This site asked a binder to cover a nonpolar patch, formed where strands met a helix, while also accommodating the aspartates and lysines around its rim. The target was an Acholeplasmataceae protein, or possibly one domain of it, annotated as a Zn-finger-containing NTP pyrophosphohydrolase that probably binds nucleic acid. All structures and binding outcomes here were computed predictions, and none was measured in an experiment.

Target sequence: MSYISDIRKFVNHAPIFMPASAAIIVKYDKILLQQRSDNLKWGLHGGSMELGETLEETLIREVKEETNLDILSYCFFKNYSGKDFKITYPNGDVCYVIDHIYVVDQYKGDLKPQKNEVKTLQWFSFDEIPWDDLMHHNKIILKDFMKSLGK

Starting minibinder, 73 residues: SPLSEDQRQFVRLLGRINYRAAARRLEKAALANDEAAKRIALKQLANVPPGFTPEQRVELEAIFREGVEEARQ

A model of the two together, with the target as the first chain:
Amino acid sequence: MSYISDIRKFVNHAPIFMPASAAIIVKYDKILLQQRSDNLKWGLHGGSMELGETLEETLIREVKEETNLDILSYCFFKNYSGKDFKITYPNGDVCYVIDHIYVVDQYKGDLKPQKNEVKTLQWFSFDEIPWDDLMHHNKIILKDFMKSLGK
Amino acid sequence: SPLSEDQRQFVRLLGRINYRAAARRLEKAALANDEAAKRIALKQLANVPPGFTPEQRVELEAIFREGVEEARQ
Repeated sequence: MSYISDIRKFVNHAPIFMPASAAIIVKYDKILLQQRSDNLKWGLHGGSMELGETLEETLIREVKEETNLDILSYCFFKNYSGKDFKITYPNGDVCYVIDHIYVVDQYKGDLKPQKNEVKTLQWFSFDEIPWDDLMHHNKIILKDFMKSLGK
Repeated sequence: SPLSEDQRQFVRLLGRINYRAAARRLEKAALANDEAAKRIALKQLANVPPGFTPEQRVELEAIFREGVEEARQ
């Protein structure tokens, strides 16, 4: 049972705010990305807070659920909001995401895509990021992150 | 002005990432006997990310190098 699915029973597809955490997962010169099952676009790992969670608890739970990785270390990067973080999902649901981004460079476990949510998990070198196939809000986040790396 | 603790942690992490990426590229360049690629990878180790004021650079370089050394070990 999720907070968002409960809210949707009352508001259907109407726009809602969605406080969320997401991870940029890095290994060497590569970033881990996921291909979404619903729209086949690429994006980061993360999702909405459940009632009572901290942003860090949300991060750890969502990364575990979506990738099977256990985070060992993370660092806050940046938060995002506003009209560029409006997402209309294929089912018609609209969210204004309040996104809290963490960078993860230490983790353990073997990659396992979450059934029904994540089609593919793939490492992309910094030069091979599929910019034209990213979710719009994730493109903004990743452009900022690359700028921090001097790229 | 002095950096916040969050900024310090992030800059240290950037140092670790930069070292690991450059070390991987250096390995490949050495195996390929590619001196141009080797020089690029060595330069990458010294880079401090842009977007900081000149006043912050002295502290940033020290913190970045701590991250580099952390990754080396």

The binder met the target mainly through its first helix. Its Phe10, Leu13, Leu14 and Ile17 lay across target Val26, Cys75, Phe77, Val103, Ser148 and Leu149, and its Arg16 and Arg20 formed salt bridges with target Asp105. Farther along, binder Ala21 and Arg24 rested against the target loop bearing Tyr28 and Asp29, while binder Arg25 paired with target Asp29 and Asp127. Each variant was made from the running best and compared with it.

The Arg24 to Tyr variant was assessed against the starting design, and its predicted binding was judged better. The arginine had leaned on target Tyr28 alone. The tyrosine kept that contact, extended it to target Asp29 and formed a hydrogen bond with target Lys30. A flat, neutral ring may have covered this loop better than a flexible cation near a lysine. The substitution was carried forward.

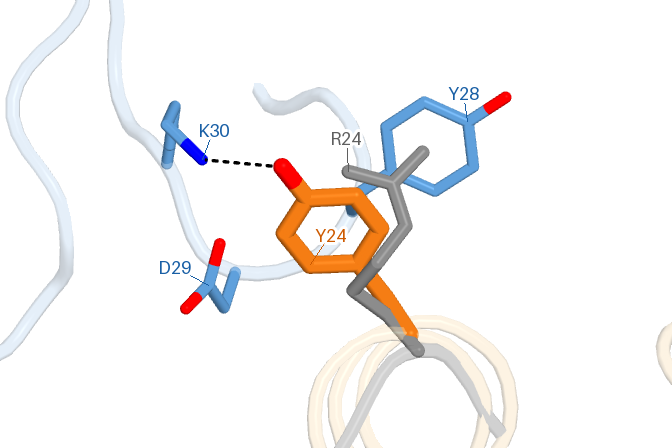
Binder Arg24 to Tyr beside target Tyr28, Asp29 and Lys30, with the old side chain in gray, the new one in orange and target residues in blue. Throughout, dashed lines are the polar contacts of just the one model drawn; the description keeps to bonds found in a majority of the models.

The model suggested that Arg12 to Lys left affinity for the target about where it was. Neither side chain made a lasting target contact from this position on the first helix, and the positive charge was conserved. The hydrogen bond from binder Tyr24 to target Lys30 disappeared at no evident cost, which suggested that it mattered little. Arg12 stayed.

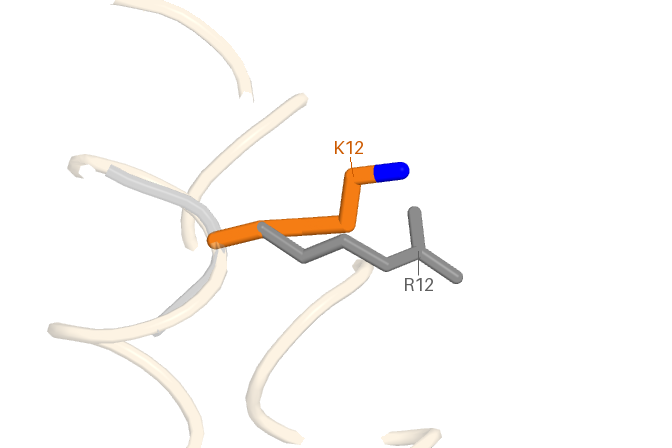
Binder Arg12 to Lys, with no target residue near enough to be drawn.

From what the model said, Ala21 to Arg likely diminished binding. The alanine had sat against target Asp29, whereas the arginine reached target Tyr28 and Phe126 and brought its charge close to target Lys151. Binder Leu14 and Ile17 both lost touch with target Leu149. Added bulk and charge repulsion may each have contributed, and the alanine was retained.

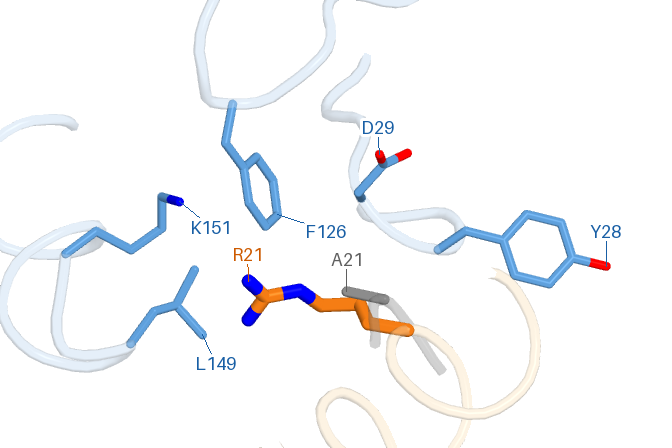
Binder Ala21 to Arg among target Tyr28, Asp29, Phe126, Leu149 and Lys151.

The modelled interface after Ile17 to Tyr was plausibly far less stable. Like the isoleucine, the tyrosine touched target Val26, Phe126 and Leu149, and it added target Tyr28 and Asp29. However, binder Leu14 came away from target Ser148, and binder Arg25 lost its salt bridge to target Asp127. The large ring seemed to make its contacts at the expense of its neighbours, and it was not kept.

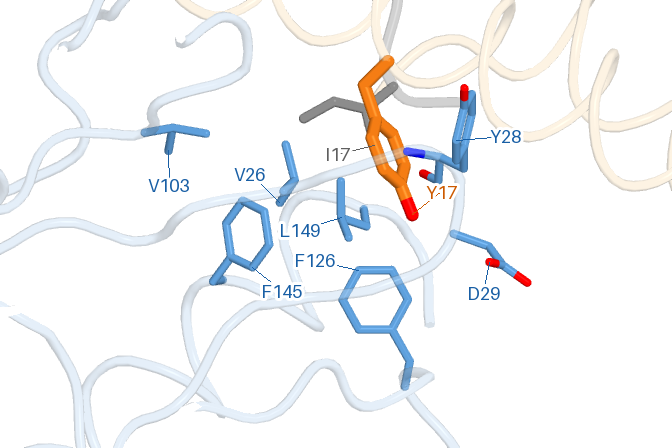
Binder Ile17 to Tyr with target residues including Val26, Tyr28, Asp29, Phe126 and Leu149.

With Leu13 to Val present, the binder's hold on the target was predicted to tighten. The leucine had contacted target Val103 and Asp105. The valine kept Asp105 and exchanged Val103 for Cys75, while binder Ile17 also came against target Asp105. A shorter side chain may have let the helix settle more comfortably onto the strands. Val13 joined Tyr24 in the running best.

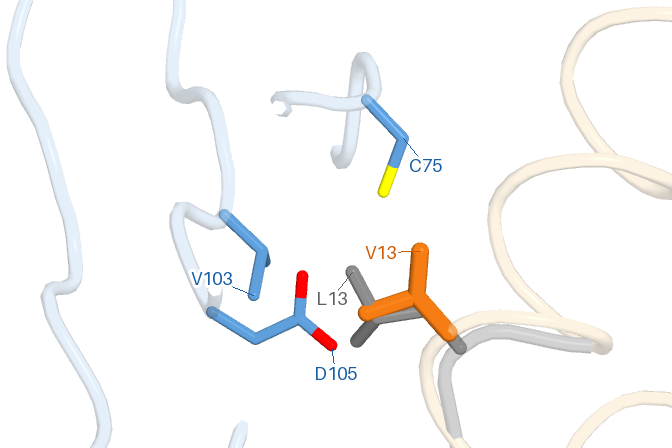
Binder Leu13 to Val next to target Cys75, Val103 and Asp105.

For Phe10 to Asp, computed binding deteriorated sharply relative to the running best. The phenyl ring had spanned target Cys75, Phe77, Val103, Phe145 and Ser148, bridging strands and helix. With aspartate, the binder could not be placed reliably, so there were no new contacts to interpret. Stripping water from a short carboxylate on this largely nonpolar surface was probably too costly. Phe10 remained.

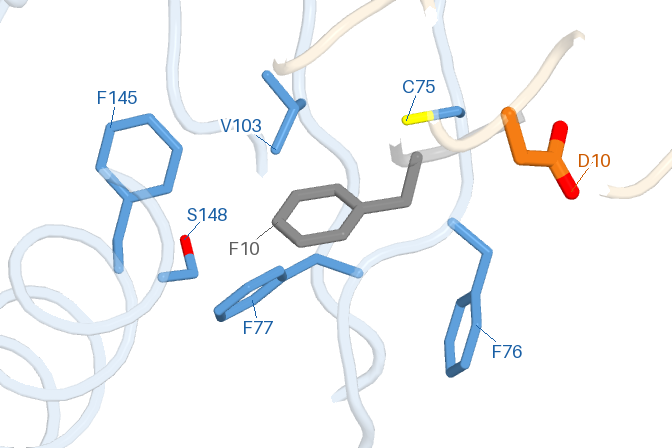
Binder Phe10 to Asp with target Cys75, Phe76, Phe77, Val103, Phe145 and Ser148.

The Ala21 to His variant was compared with the running best, and its predicted binding came out far worse. Histidine preserved the alanine's contact with target Asp29 and added target Phe126, but binder Arg25 lost its salt bridge to target Asp29 and its hydrogen bond to target Ser125. The ring may have crowded that arginine, one helical turn away. The variant was set aside.

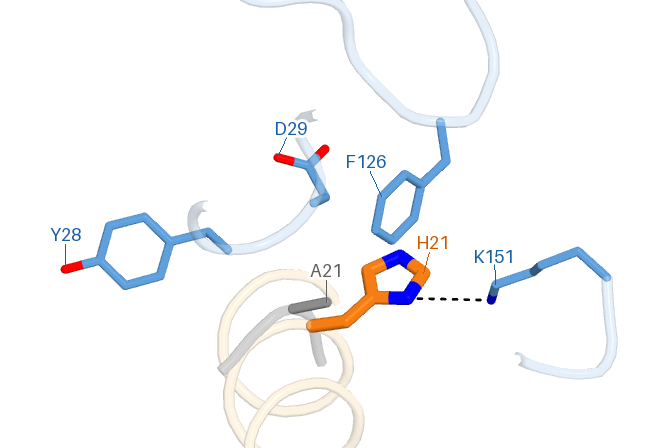
Binder Ala21 to His near target Tyr28, Asp29, Phe126 and Lys151.

Ile17 to Tyr was tried again, now alongside Val13, and the model suggested that it left affinity much lower than before. In this background the isoleucine lay against target Val26 and Asp105, while the tyrosine met target Asp29 and Leu149 instead. Binder Leu14 lost both target Ser148 and Leu149. Shortening binder residue 13 had apparently made no room for the ring, and Ile17 stayed.

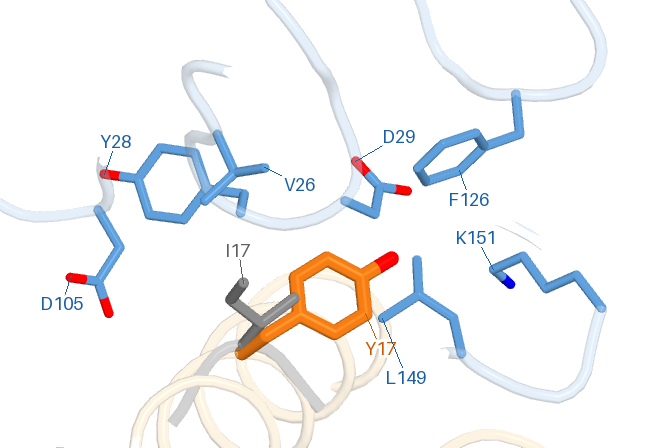
Binder Ile17 to Tyr amid target residues including Val26, Asp29, Asp105 and Leu149.

According to the model, Ala30 to Gly likely enhanced binding by a large margin. Neither residue made a steady target contact from this binder loop. Elsewhere, binder Ile17 left target Asp105, and binder Asn47 lost a hydrogen bond to the backbone of target Leu149, so the contacts did not explain the gain. Glycine can adopt backbone angles unfavorable for alanine and might have relaxed the loop, although that was conjecture. Gly30 was carried forward with Val13 and Tyr24.

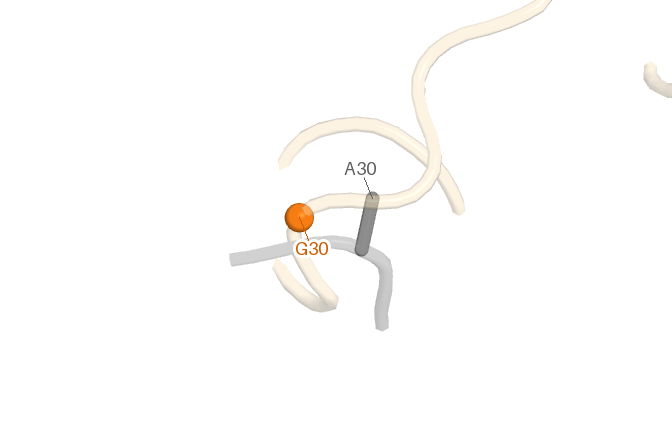
Binder Ala30 to Gly, with no target residue within drawing range.

After Phe10 to Leu, the predicted interface was plausibly as stable as before. Leucine still covered target Cys75 and Phe77, although it fell short of target Val103, Phe145 and Ser148, which the ring had reached. Nonpolar contact with that strand therefore seemed sufficient, with no need for aromaticity. The running best did not change.

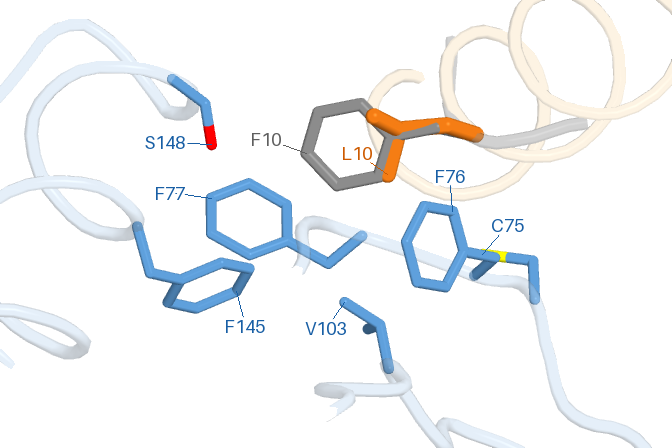
Binder Phe10 to Leu facing target residues including Cys75, Phe77, Val103 and Phe145.

With Leu14 to Phe in place, the binder's grip was expected to stay about the same. The phenylalanine retained the leucine's contacts with target Ser148 and Leu149 and extended to target Val103 and Phe145, the same residues that binder Phe10 gave up. The neighbouring rings may simply have redistributed one surface between them. Leu14 was kept.

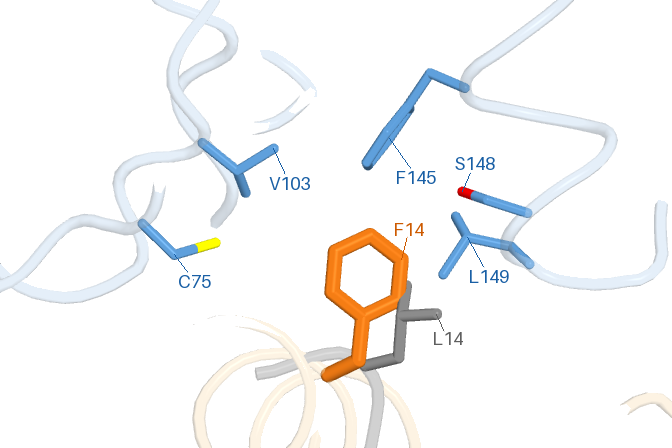
Binder Leu14 to Phe beside target Cys75, Val103, Phe145, Ser148 and Leu149.

In the case of Arg25 to Ala, predicted binding weakened relative to the running best. The arginine had lain along target Asp29 and formed salt bridges with it and with target Asp127, whereas alanine had no persistent contact. Losing the charge pairing with these acidic loops was the likeliest cause, and the substitution was dropped.

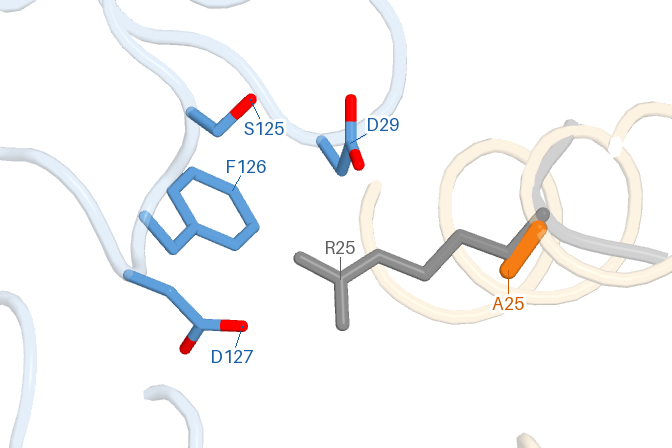
Binder Arg25 to Ala opposite target Asp29, Ser125, Phe126 and Asp127.

The Phe10 to Asp variant was reassessed with Gly30 present, and its computed binding was judged far worse. The ring's contacts with the target's strands and helix again gave way to a complex with no dependable arrangement. The loop substitution evidently could not compensate for a carboxylate at this position, and the running best stood.

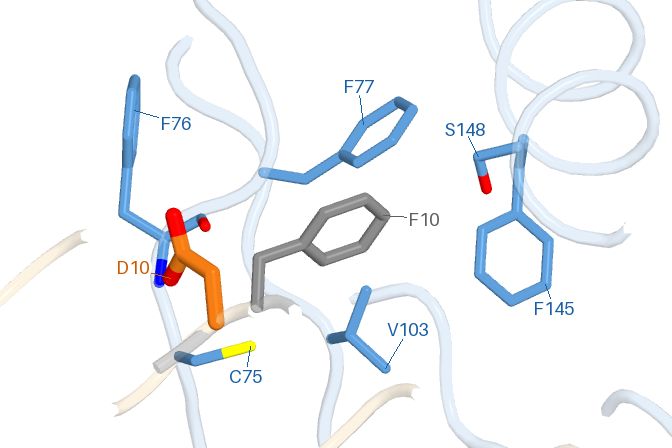
Binder Phe10 to Asp shown with target residues including Cys75, Phe77, Phe145 and Ser148.

The model indicated that Arg25 to Leu left affinity lower than before. Leucine still touched target Asp29, but it could not reproduce the arginine's salt bridges to that residue or to target Asp127. Taken with the alanine variant, this suggested that the position depended on charge and that contact alone was insufficient. Arg25 was retained.

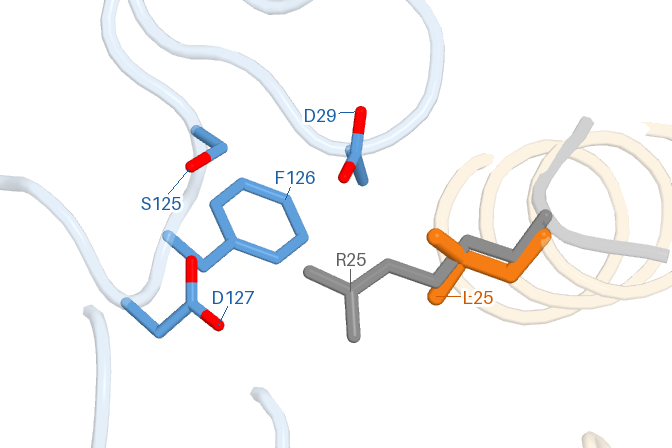
Binder Arg25 to Leu near target Asp29, Ser125, Phe126 and Asp127.

Going by the prediction, Phe10 to Lys likely had little effect on binding. Of the ring's partners, lysine kept only target Cys75 and Phe77, and it added a hydrogen bond to the Phe77 backbone. Binder Arg16 and Arg20 also gained hydrogen bonds, to target Ser73 and the backbone of target Asp105 respectively. Lysine's methylene chain may have served much as leucine did, supplying nonpolar reach that aspartate lacked. The substitution was not adopted.

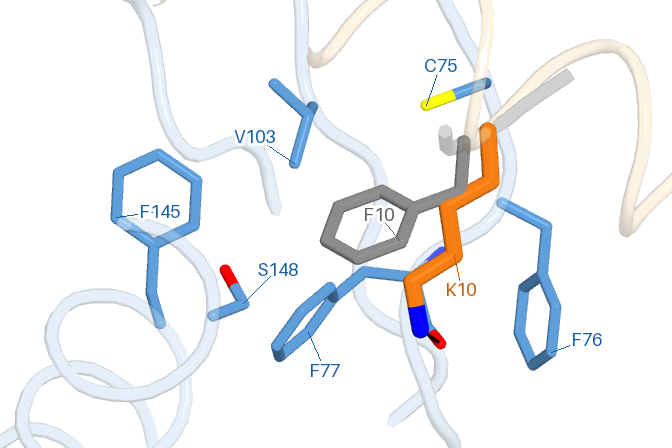
Binder Phe10 to Lys alongside target residues including Cys75, Phe76, Phe77 and Val103.

The computed interface following Tyr24 to His was plausibly less stable. Tyrosine had covered both target Tyr28 and Asp29, while histidine touched only Tyr28, as the original arginine had. Since both fared worse than tyrosine, broader coverage of this target loop seemed to be what mattered. Tyr24 stayed in the running best.

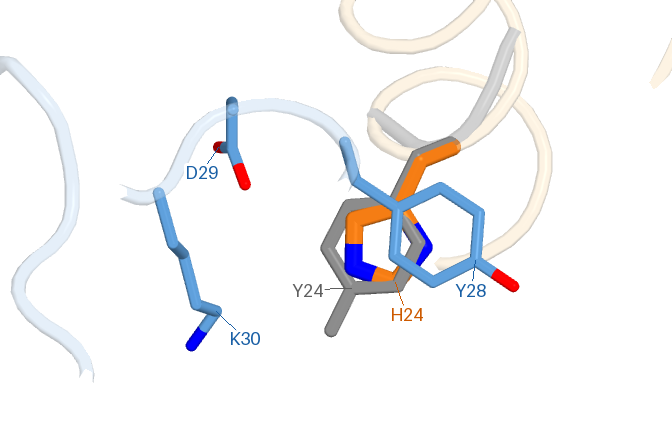
Binder Tyr24 to His beside target Tyr28, Asp29 and Lys30.

Once Ala21 to Leu was introduced, the binder's hold was predicted to loosen greatly. Leucine added target Phe126 to the alanine's contact with target Asp29. Back along the helix, binder Phe10 lost target Val103 and Phe145, and binder Leu14 lost target Ser148. Charged, polar and nonpolar replacements had all fared worse here, which pointed to size as the shared problem. Ala21 remained.

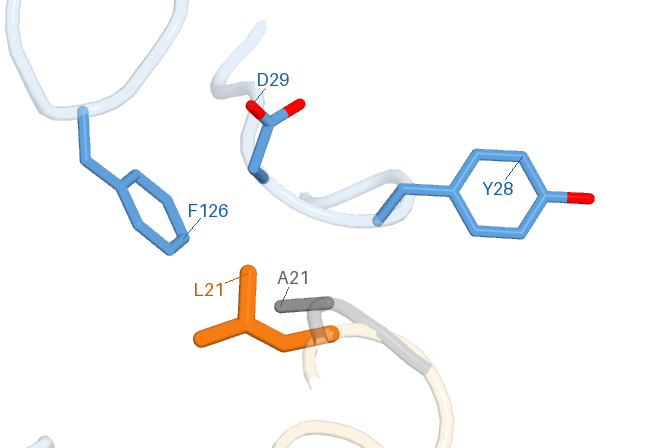
Binder Ala21 to Leu next to target Tyr28, Asp29 and Phe126.

For Gln44 to Glu, modelled binding persisted essentially unchanged. The glutamine, on the binder's second helix, had only grazed target Leu149 and Gly150, and the glutamate rested against Gly150. A charge at this edge of the interface could probably stay hydrated, at little cost or benefit. Gln44 was left in place.

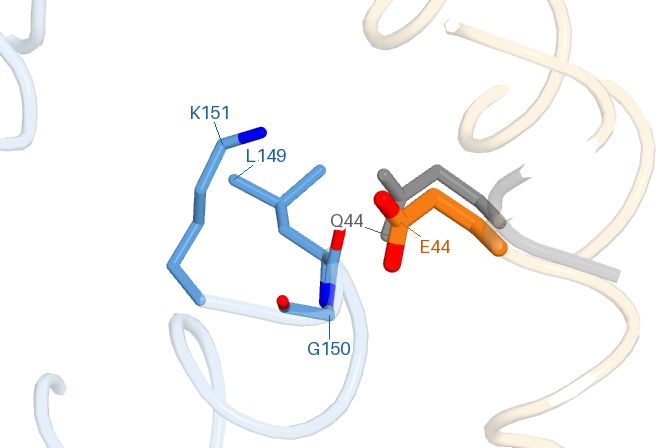
Binder Gln44 to Glu near target Leu149, Gly150 and Lys151.

The Ile17 to Glu variant was weighed against the running best, and its predicted binding was judged far worse. Isoleucine had nestled against target Val26 and Leu149, whereas the glutamate variant yielded no trustworthy placement on the target. Those hydrocarbon side chains presumably offered a carboxylate nothing in exchange for its lost water. The isoleucine was kept.

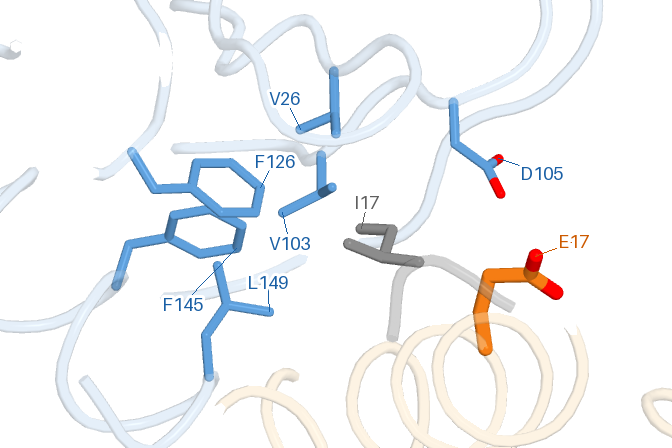
Binder Ile17 to Glu, superimposed on the earlier design's pose, with target Val26, Val103, Asp105, Phe126, Phe145 and Leu149.

The best design overall combined Leu13 to Val, Arg24 to Tyr and Ala30 to Gly. It was predicted to bind far better than the starting design, and its interface was modelled with confidence.

Final sequence: SPLSEDQRQFVRVLGRINYRAAAYRLEKAGLANDEAAKRIALKQLANVPPGFTPEQRVELEAIFREGVEEARQ

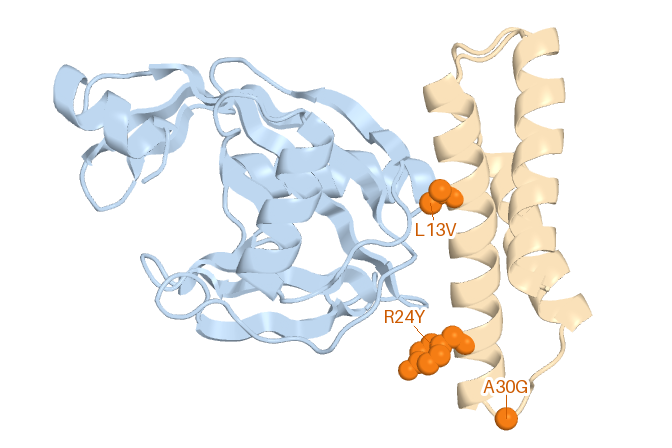
The whole final complex, with the target in pale blue, the binder in pale orange and the side chains that differ from the start as orange spheres.

Taken together, the predictions favored a helix with modestly sized nonpolar side chains at the centre of its binding face. At binder position 17, isoleucine against target Val26 and Leu149 did far better than a bulky tyrosine or an acidic glutamate. Position 21, against target Asp29, favored alanine over every larger residue tried, and position 13 favored valine over leucine. Position 10 appeared to need enough hydrocarbon to cover target Cys75 and Phe77, which phenylalanine, leucine and lysine all supplied, while position 14 accepted leucine or phenylalanine against target Ser148 and Leu149.

At the rim, the predictions favored tyrosine at binder position 24, across target Tyr28 and Asp29, and arginine at position 25, paired with target Asp29 and Asp127. Binder Arg16 and Arg20 still formed salt bridges with target Asp105 in the final design, but their contribution was never tested. Away from the interface, glycine was preferred at binder position 30 for reasons that remained unclear. The binder substitutions to avoid, on these predictions, were acidic residues at 10 or 17, added bulk at 17 or 21, and removal of the positive charge at 25.